A nanobody against a staphylococcal single-stranded DNA-binding protein

The starting design is a nanobody that lays all three CDR loops against the strands and adjoining loops of a single-stranded DNA-binding protein from Staphylococcus.

Target sequence: MINKVIYSGRIATDLKLRKSKNDKSYVFFNIAVPRQFDNDRTDFINCVVWGKQAESLVNYQSKGNLIILEGSTETYKKDNINMSRCLVEKIIFLENKKDYVAEDDINDEFISADDLPF

Starting nanobody: QVQLQESGGGLVQAGGSLRLSCTTSGLTSSIIELSWFRQAPGEEREFVGAIESFLDNTDYADSVKGRFTISRDNAKNTFYLQMNSLKTEDTAVYYCAAQALASRGPGLSSYYWGQGTQVTVSS

In silico complex, binder last:
């Protein structure tokens, strides 16, 4: 059986490396994926990454960075509601980790990059 | 669109305990992390602790580890900060903050803040 997803998008949330109760490293985050034919709409995909990839993600990426990931969909129940998340299997970093707002507007003459909240 | 309201602050003697509440409303399902911060007069706001929505894992500043505990009650849309073995150095305004997903737009989370509740620890 096949359970495979591929997303490209920006990291939507702060990245914090955490330990599960079984002492396994993980990062829970969301990837923001703009819809192809409706740029005003964005899908937020719940993602979890484990182990050394989680450590690399926190070390080399931050909120706003563009990535490509592949993984599988996991389903679970929360308060009797069916939920889903992406179990990340592979990540490609498309940008360097920097403390600046990465914006689709590359015209800096109107807005200073240091002043943008994104 | 998340609203936060802290409660439970007050005056307590050193060595005592106090429980703060952070009641959430609005799009509460969009909250991915709830954090507590504090600010003493003339000082910068400092991180106290957080709970994340994936595994309910908690994280604490070194200054409060072992004394403070964060928990949640989903039925009441409320998060708690249980503060034990309080010290005069814990005197501050305590804030809850939520990192929450935007319902639309460019796809970055935003932070929402409560108004704060005063905690005063007397010797």
């Amino acid at each position: 059986m096949i359970n495979k997803v591929i997303y490209s998008g920006r990291i939507a949330t702060d990245l914090k490396l955490r330990k599960s109760k079984n002492d396994k490293s993980y990062v829970f985050f969301n990837i923001a994926v703009p819809r192809q034919f409706d740029n005003d709409r964005t899908d937020f995909i719940n993602c979890v990454v484990w182990g050394k990839q989680a450590e690399s993600l926190v070390n080399y990426q931050s909120k706003g960075n563009l990535i490509i990931l592949e993984g599988s969909t996991e389903t679970y129940k929360k308060d009797n509601i069916n939920m889903s998340r992406c179990l990340v299997e592979k990540i490609i970093f498309l940008e360097n980790k920097k403390d600046y707002v990465a914006e689709d507007d590359i015209n800096d003459e109107f807005i200073s990059a240091d002043d943008l909240p994104f | 669109q998340v609203q936060l309201q802290e409660s439970g602050g007050g005056l307590v003697q050193a060595g005592g305990s106090l429980r703060l509440s952070c009641t959430t409303s609005g799009l509460t399902s969009s909250i991915i992390e709830l954090s507590w911060f504090r600010q003493a007069p003339g000082e910068e706001r400092e991180f106290v602790g957080a709970i994340e929505s994936f595994l309910d894992n908690t994280d604490y500043a070194d200054s409060v580890k072992g004394r403070f505990t964060i928990s949640r009650d989903n039925a009441k849309n409320t998060f708690y900060l249980q503060m034990n073995s309080l010290k005069t150095e814990d005197t501050a305004v305590y804030y809850c903050a939520a990192q929450a997903l935007a319902s639309r737009g460019p796809g970055l989370s935003s932070y929402y803040w409560g108004q704060g509740t005063q905690v005063t620890v007397s010797s």

Numbering runs sequentially along each chain rather than following an antibody scheme. Every structure and binding change here is a computational prediction, unconfirmed by measurement.

In the binder's CDR1, I32 rests on target T13, and E33 forms salt bridges with target K16 and R18. In CDR2, F54 lies against target Y26, F28, V48 and R85, while E52, L55 and N57 gather around target Y26. In CDR3, Q99 and Y111 meet target D14, L101 covers target N30 and F44, and S109 hydrogen-bonds to target A12 and K63. Each mutant is made from the working design, meaning the best so far, and is compared with it.

1. Relative to the starting design, G107D is predicted to bind better. The CDR3 glycine only grazes target A12, A32, T42 and F44, and the aspartate keeps just a light touch on F44, so the contacts do not explain the gain. One possibility is that replacing a flexible glycine steadies the loop. G107D joins the working design.

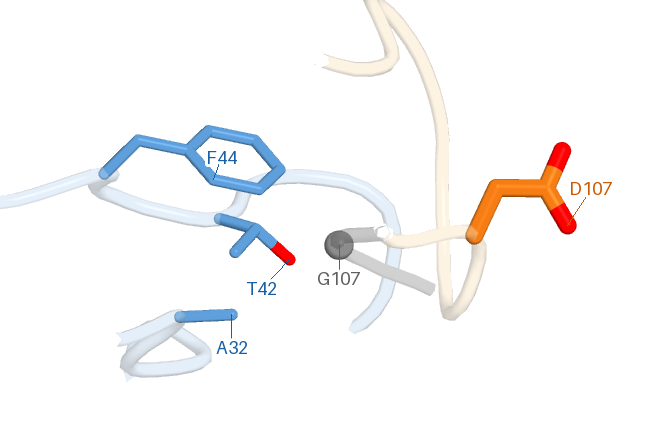
G107D beside target A32, T42 and F44, with the old side chain gray, the new one orange and target residues blue. Each close-up shows one of several predicted models, with close polar atoms joined by dashes; the text goes by what most predictions agree on, which may be fewer bonds.

2. The S53V+N57Y+Q99E+L108A mutant is predicted to bind worse. In CDR2, V53 gains a backbone hydrogen bond to target K78, while Y57 trades hydrogen bonds with target Y26 and the K19 backbone for packing on Y26 and W50. In CDR3, E99 finds a salt bridge to target K16 but sits near the like charge of D14, and A108 still touches target A12. The binder shifts, making some new contacts but pulling its E52, F54 and L55 off target R18, V48 and Y26, respectively. No single edit can be blamed, and none is kept.

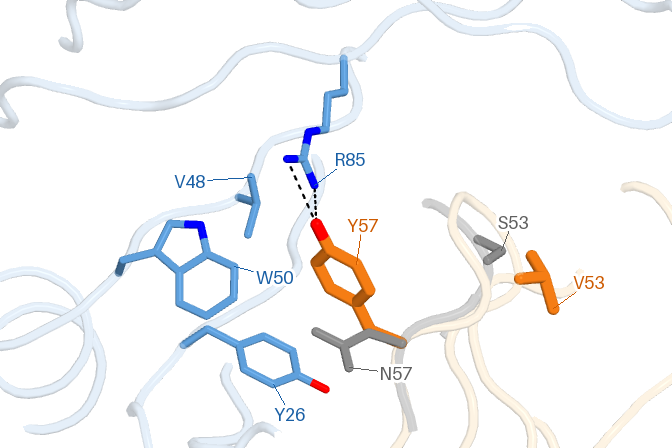
N57Y and S53V with target Y26, V48, W50 and R85, the old binder laid onto the new pose.

3. F54L, modelled against the target, shows essentially no change in affinity. The leucine keeps target F28, V48 and R85 but loses Y26, and binder I32 picks up F28. This CDR2 position seems to need hydrophobic bulk more than an aromatic ring as such. The working design keeps F54.

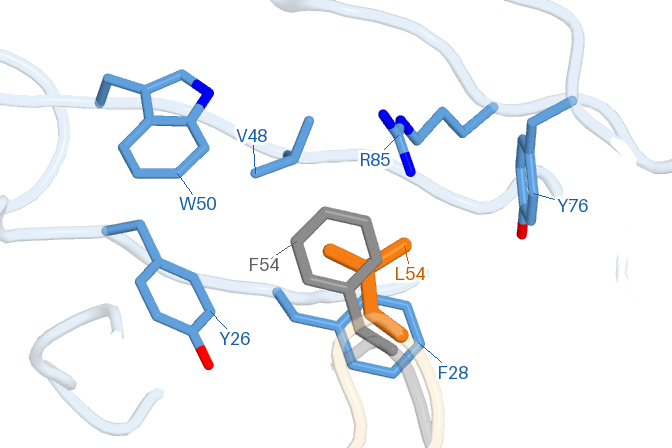
F54L among target Y26, F28, V48, W50, Y76 and R85.

4. Relative to the working design, S109R is expected to bind far worse. The CDR3 serine uses both its backbone and its hydroxyl to hydrogen-bond with the backbone of target A12 and with K63. With arginine, no reliable pose emerges. A long side chain presumably cannot fit where the main chains come so close, and it would bring positive charge toward the lysine. The serine stays.

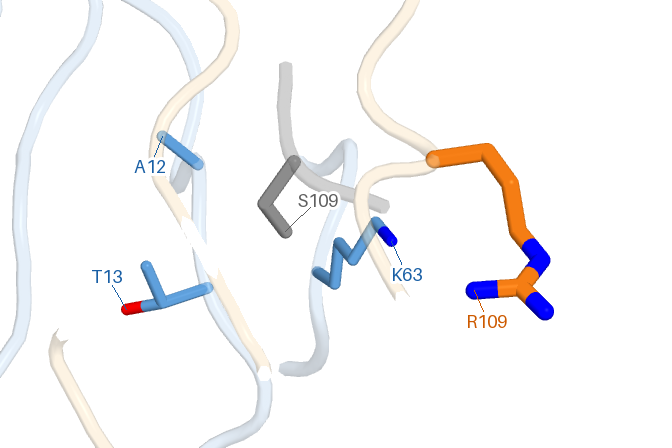
S109R near target A12, T13 and K63, the mutant laid onto the earlier design's pose.

5. For E33Q+F54V+N57Y+A102V, the prediction is much weaker binding. The mutant cannot be placed with confidence, so I can only say what is given up: E33's salt bridge to target R18, the large ring of F54, and N57's hydrogen bonds to target K19 and Y26. Binder A102 only brushes target F44. Several losses could add up here, and all four edits are dropped.

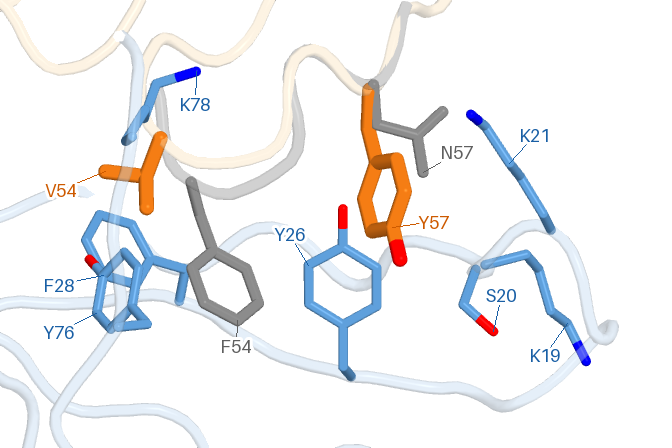
F54V and N57Y near target K19, Y26, F28 and K78, the mutant laid onto the earlier design's pose.

6. D56Q gives a predicted loss in affinity. In the working design this CDR2 aspartate forms a salt bridge with target K78, whereas glutamine holds no steady contact. Over in CDR3, the backbone hydrogen bond from G105 to target T42 also goes. Polarity alone apparently cannot replace the negative charge, so D56 is retained.

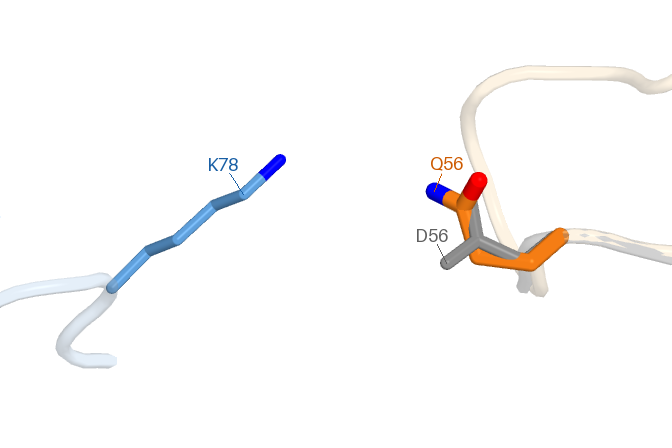
D56Q and target K78.

7. Compared with the working design, S109I is predicted to bind far worse. The model finds no convincing complex. Isoleucine has no hydroxyl to offer target K63 or the A12 backbone, and its branch lies right beside the main chain, where it could crowd the backbone hydrogen bonds. It is not carried forward.

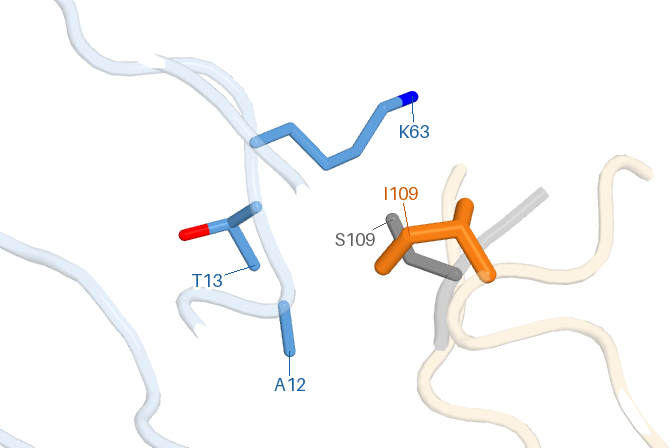
S109I with target A12, T13 and K63.

8. The S109D mutant is expected to bind much more weakly. Aspartate is short and might seem a natural partner for target K63, yet the pose becomes uncertain. Unlike serine, it cannot normally donate a side-chain hydrogen bond to a backbone carbonyl such as that of target A12. I infer that the hydroxyl and its fit matter more than complementary charge. S109 remains.

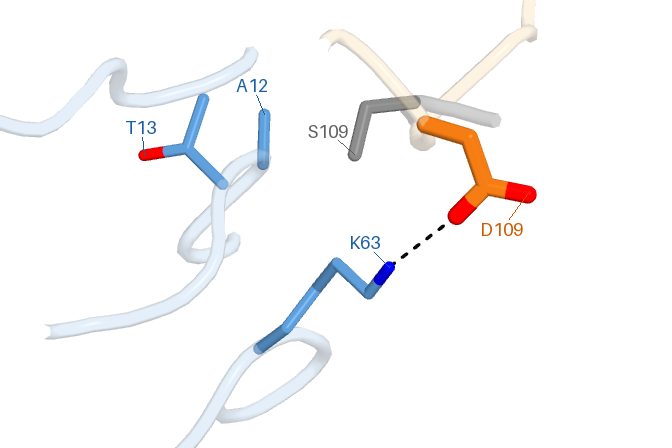
S109D with target A12, T13 and K63.

9. A50G+S53Y+D56K+S109R comes out with a large predicted loss in affinity. No dependable pose is found. Binder A50 has no steady target contact, and S53 only skims target F28 and K78, but D56K turns the salt bridge with K78 into a likely repulsion. Since S109R produces a large loss by itself, we learn little about the other three edits. All are discarded.

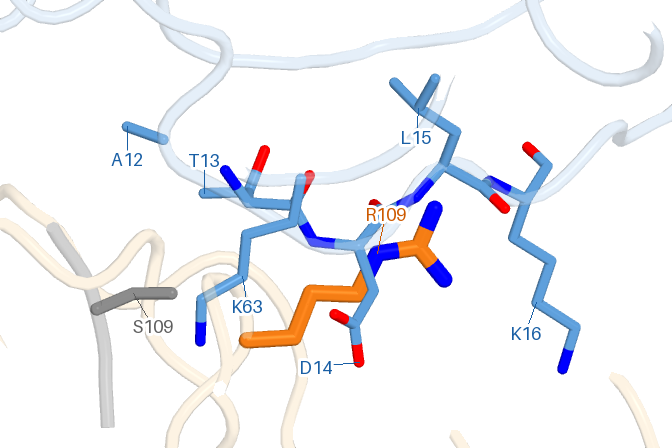
S109R near target A12, T13, D14 and K63, the mutant laid onto the earlier design's pose.

10. Relative to the working design, D56V is computed to bind far worse. Valine cannot make the salt bridge with target K78, and the binder has no well-defined placement. Glutamine also lacks the charge yet costs less, so valine's branched, nonpolar side chain may add a penalty of its own. The aspartate stays.

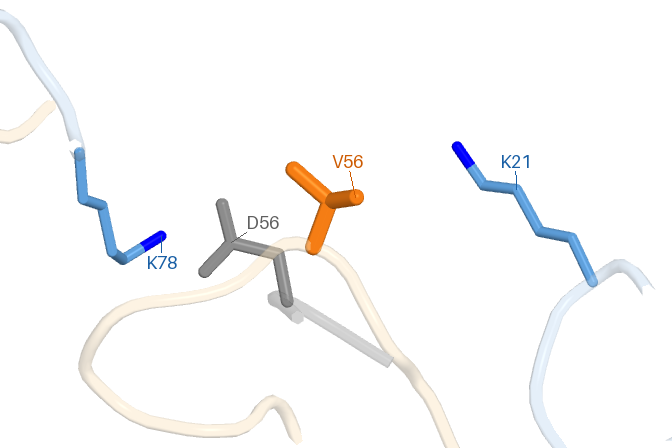
D56V near target K21 and K78, the mutant laid onto the earlier design's pose.

11. With E52H+L55I+D56L+D59E, binding is predicted to weaken. All four edits lie in CDR2, and the pose shifts. H52 and I55 leave target Y26 for F28, I55 adds a backbone hydrogen bond to target K78, and L56 lies against that lysine without pairing its charge. The longer E59 makes salt bridges with target K16 and R18, where the aspartate hardly reaches R18. Meanwhile binder F54 loses target V48 and R85, and N57 loses its bond to target Y26. The new ion pairs apparently do not make up for the disturbed loop, and the set is dropped.

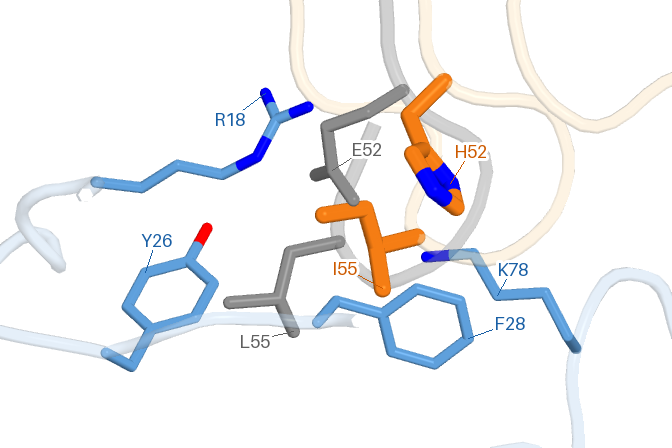
L55I and E52H with target R18, Y26, F28 and K78.

12. S109L, modelled against the target, shows a large loss in affinity. Again there is no trustworthy pose. Leucine branches farther from the backbone than isoleucine, so branching position alone is not the trouble. All four replacements tried are larger than serine and lack its hydroxyl, which suggests a snug polar site at target A12 and K63. Serine is kept.

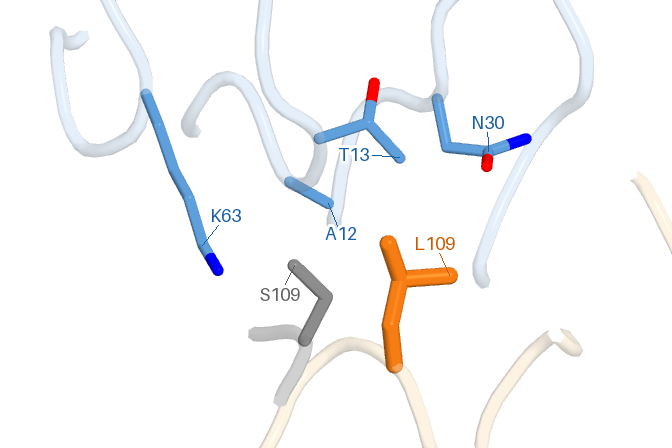
S109L with target A12, T13, N30 and K63.

13. Against the working design, L108R is expected to bind better. This CDR3 side chain moves from target A12 to lie along K63. That is packing between like-charged residues, so charge pairing does not explain it. The gain may come from adjustments elsewhere: binder D107 now hydrogen-bonds to target T42, L101 reaches target T13, and framework N74 meets target D79, although binder G105 loses its backbone bonds to target D40 and T42. The working design now carries G107D+L108R.

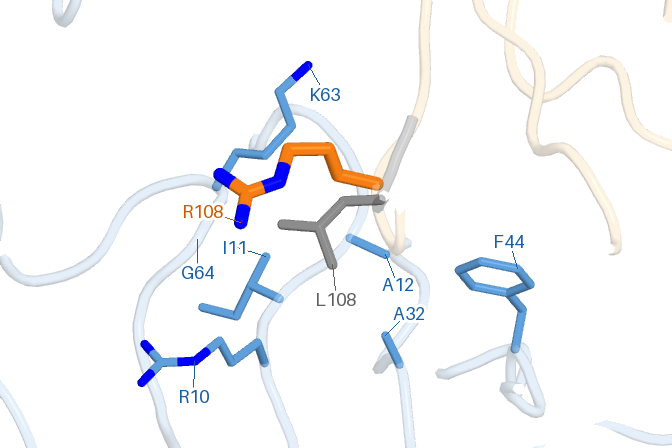
L108R with target R10, I11, A12, F44, K63 and G64.

14. The N57Y+P106E+D107G+Y111K mutant is predicted to bind far worse. It yields no confident model of the complex. Binder P106 only grazes target F44, but the other edits remove hydrogen-bonding side chains: N57 from target K19 and Y26, D107 from target T42, and Y111 from target D14. D107G also undoes an earlier gain. N57Y has now appeared in three mutants predicted to be weaker, though never alone, so its share is unknown. Nothing is kept.

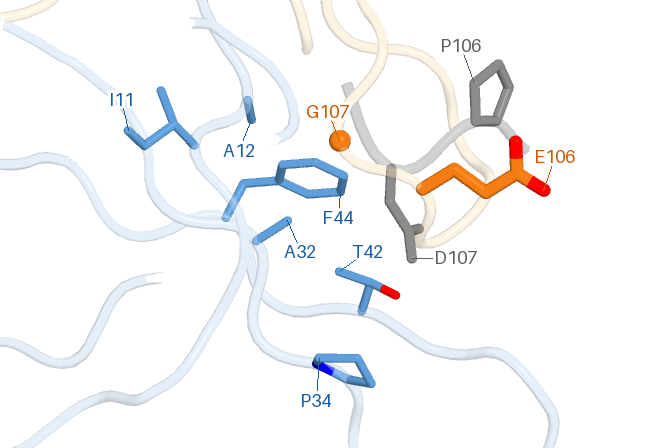
D107G and P106E near target I11, A12, A32, P34, T42 and F44.

15. L55I+S103N+R104W+Y111S gives a large predicted drop in affinity. Here too the placement is unresolved. In the working design, L55 rests on target Y26, S103 has no steady partner, R104 sits near the like charge of target R41, and Y111 hydrogen-bonds to target D14. Any relief from removing the repulsion is apparently outweighed. Losing Y111 is a plausible cost shared with the previous mutant, but neither isolates it. The working design is unchanged.

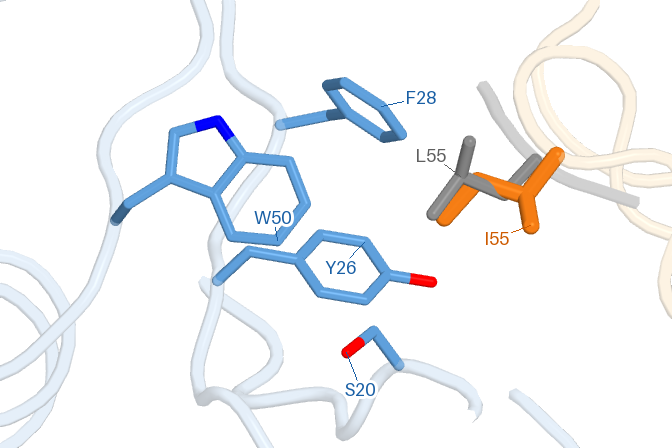
L55I with target S20, Y26, F28 and W50.

16. Relative to the working design, S30Y+L101G+P106S+R108L is predicted to bind better. The binder settles into a shifted pose. In CDR1, Y30 packs against target F44, where serine had no steady contact. In CDR3, G101 gives up leucine's packing on target T13, N30 and F44 and hydrogen-bonds to N30 through its backbone. S106 has no lasting contact, and the restored L108 now lies on target R10. Binder S29 gains target N46 and M83, and I32 gains target F28, while D107 lets go of target T42 and N74 loses a hydrogen bond to target D79. My reading is that removing the leucine at 101 lets CDR1 move in and take over target F44, though no edit can be credited alone. All four are carried forward.

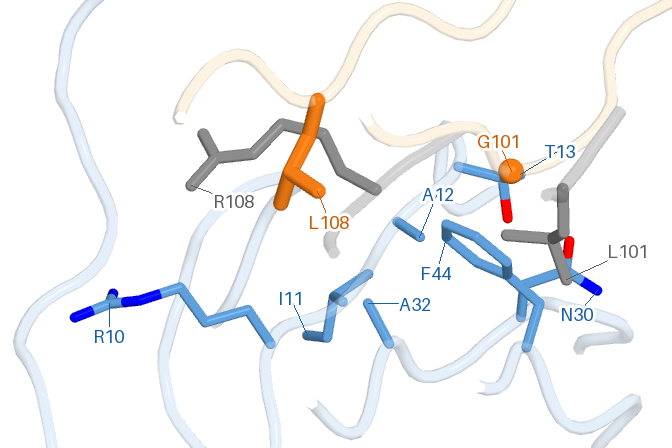
R108L and L101G with target R10, A12, T13, N30 and F44, the old binder laid onto the new pose.

17. For G101Y, the prediction is much weaker binding. The tyrosine reaches target F44, but the backbone hydrogen bond to target N30 is lost and the pose moves. Binder S29 loses its bond to target N46, and I32 comes off target F29. Leucine was accommodated here in the earlier pose, but the new arrangement seems to leave no room for a bulky ring. G101 stays.

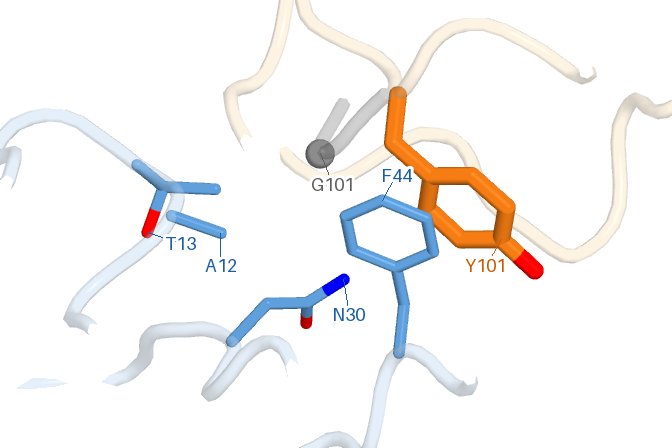
G101Y with target A12, T13, N30 and F44.

The best design overall is mutant 16, which differs from the start by S30Y+L101G+P106S+G107D. It is predicted to bind far better than the starting nanobody, with moderate confidence in the modelled interface.

Final nanobody: QVQLQESGGGLVQAGGSLRLSCTTSGLTSYIIELSWFRQAPGEEREFVGAIESFLDNTDYADSVKGRFTISRDNAKNTFYLQMNSLKTEDTAVYYCAAQAGASRGSDLSSYYWGQGTQVTVSS

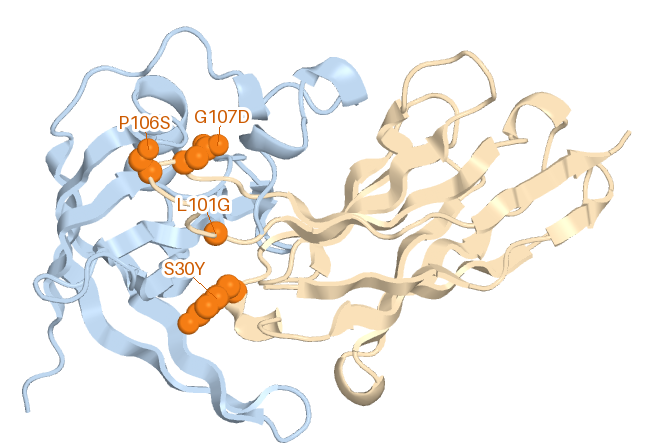
The whole final complex, with the target pale blue, the binder pale orange and side chains that differ from the start as orange spheres.

On this target, the predictions favor hydrophobic cover for the exposed aromatic residues, with acidic and polar groups around it. A large nonpolar side chain at binder 54, phenylalanine or about equally leucine, suits the patch around target F28 and V48. Binder E52 and L55 cover target Y26, and I32 lies on target T13, F28 and F29. Binder E33 and D59 pair with target R18, while N57 and Q99 bond to the target backbone at K19 and D14. In the final pose, the favored combination is an aromatic at binder 30 on target F44 and glycine at 101 against target N30, with binder S29 bonded to target N46 and L108 on target R10.

The predictions also favor aspartate over glycine at binder 107, aspartate at 56 and serine at 109. Those preferences come from the earlier pose, and none of the three is among the main contacts of the final model. The changes to avoid are larger side chains at 109, loss of the negative charge at 56, a bulky ring at 101 in the final pose, and combinations that gain a salt bridge while pulling CDR2 off the target's aromatic patch.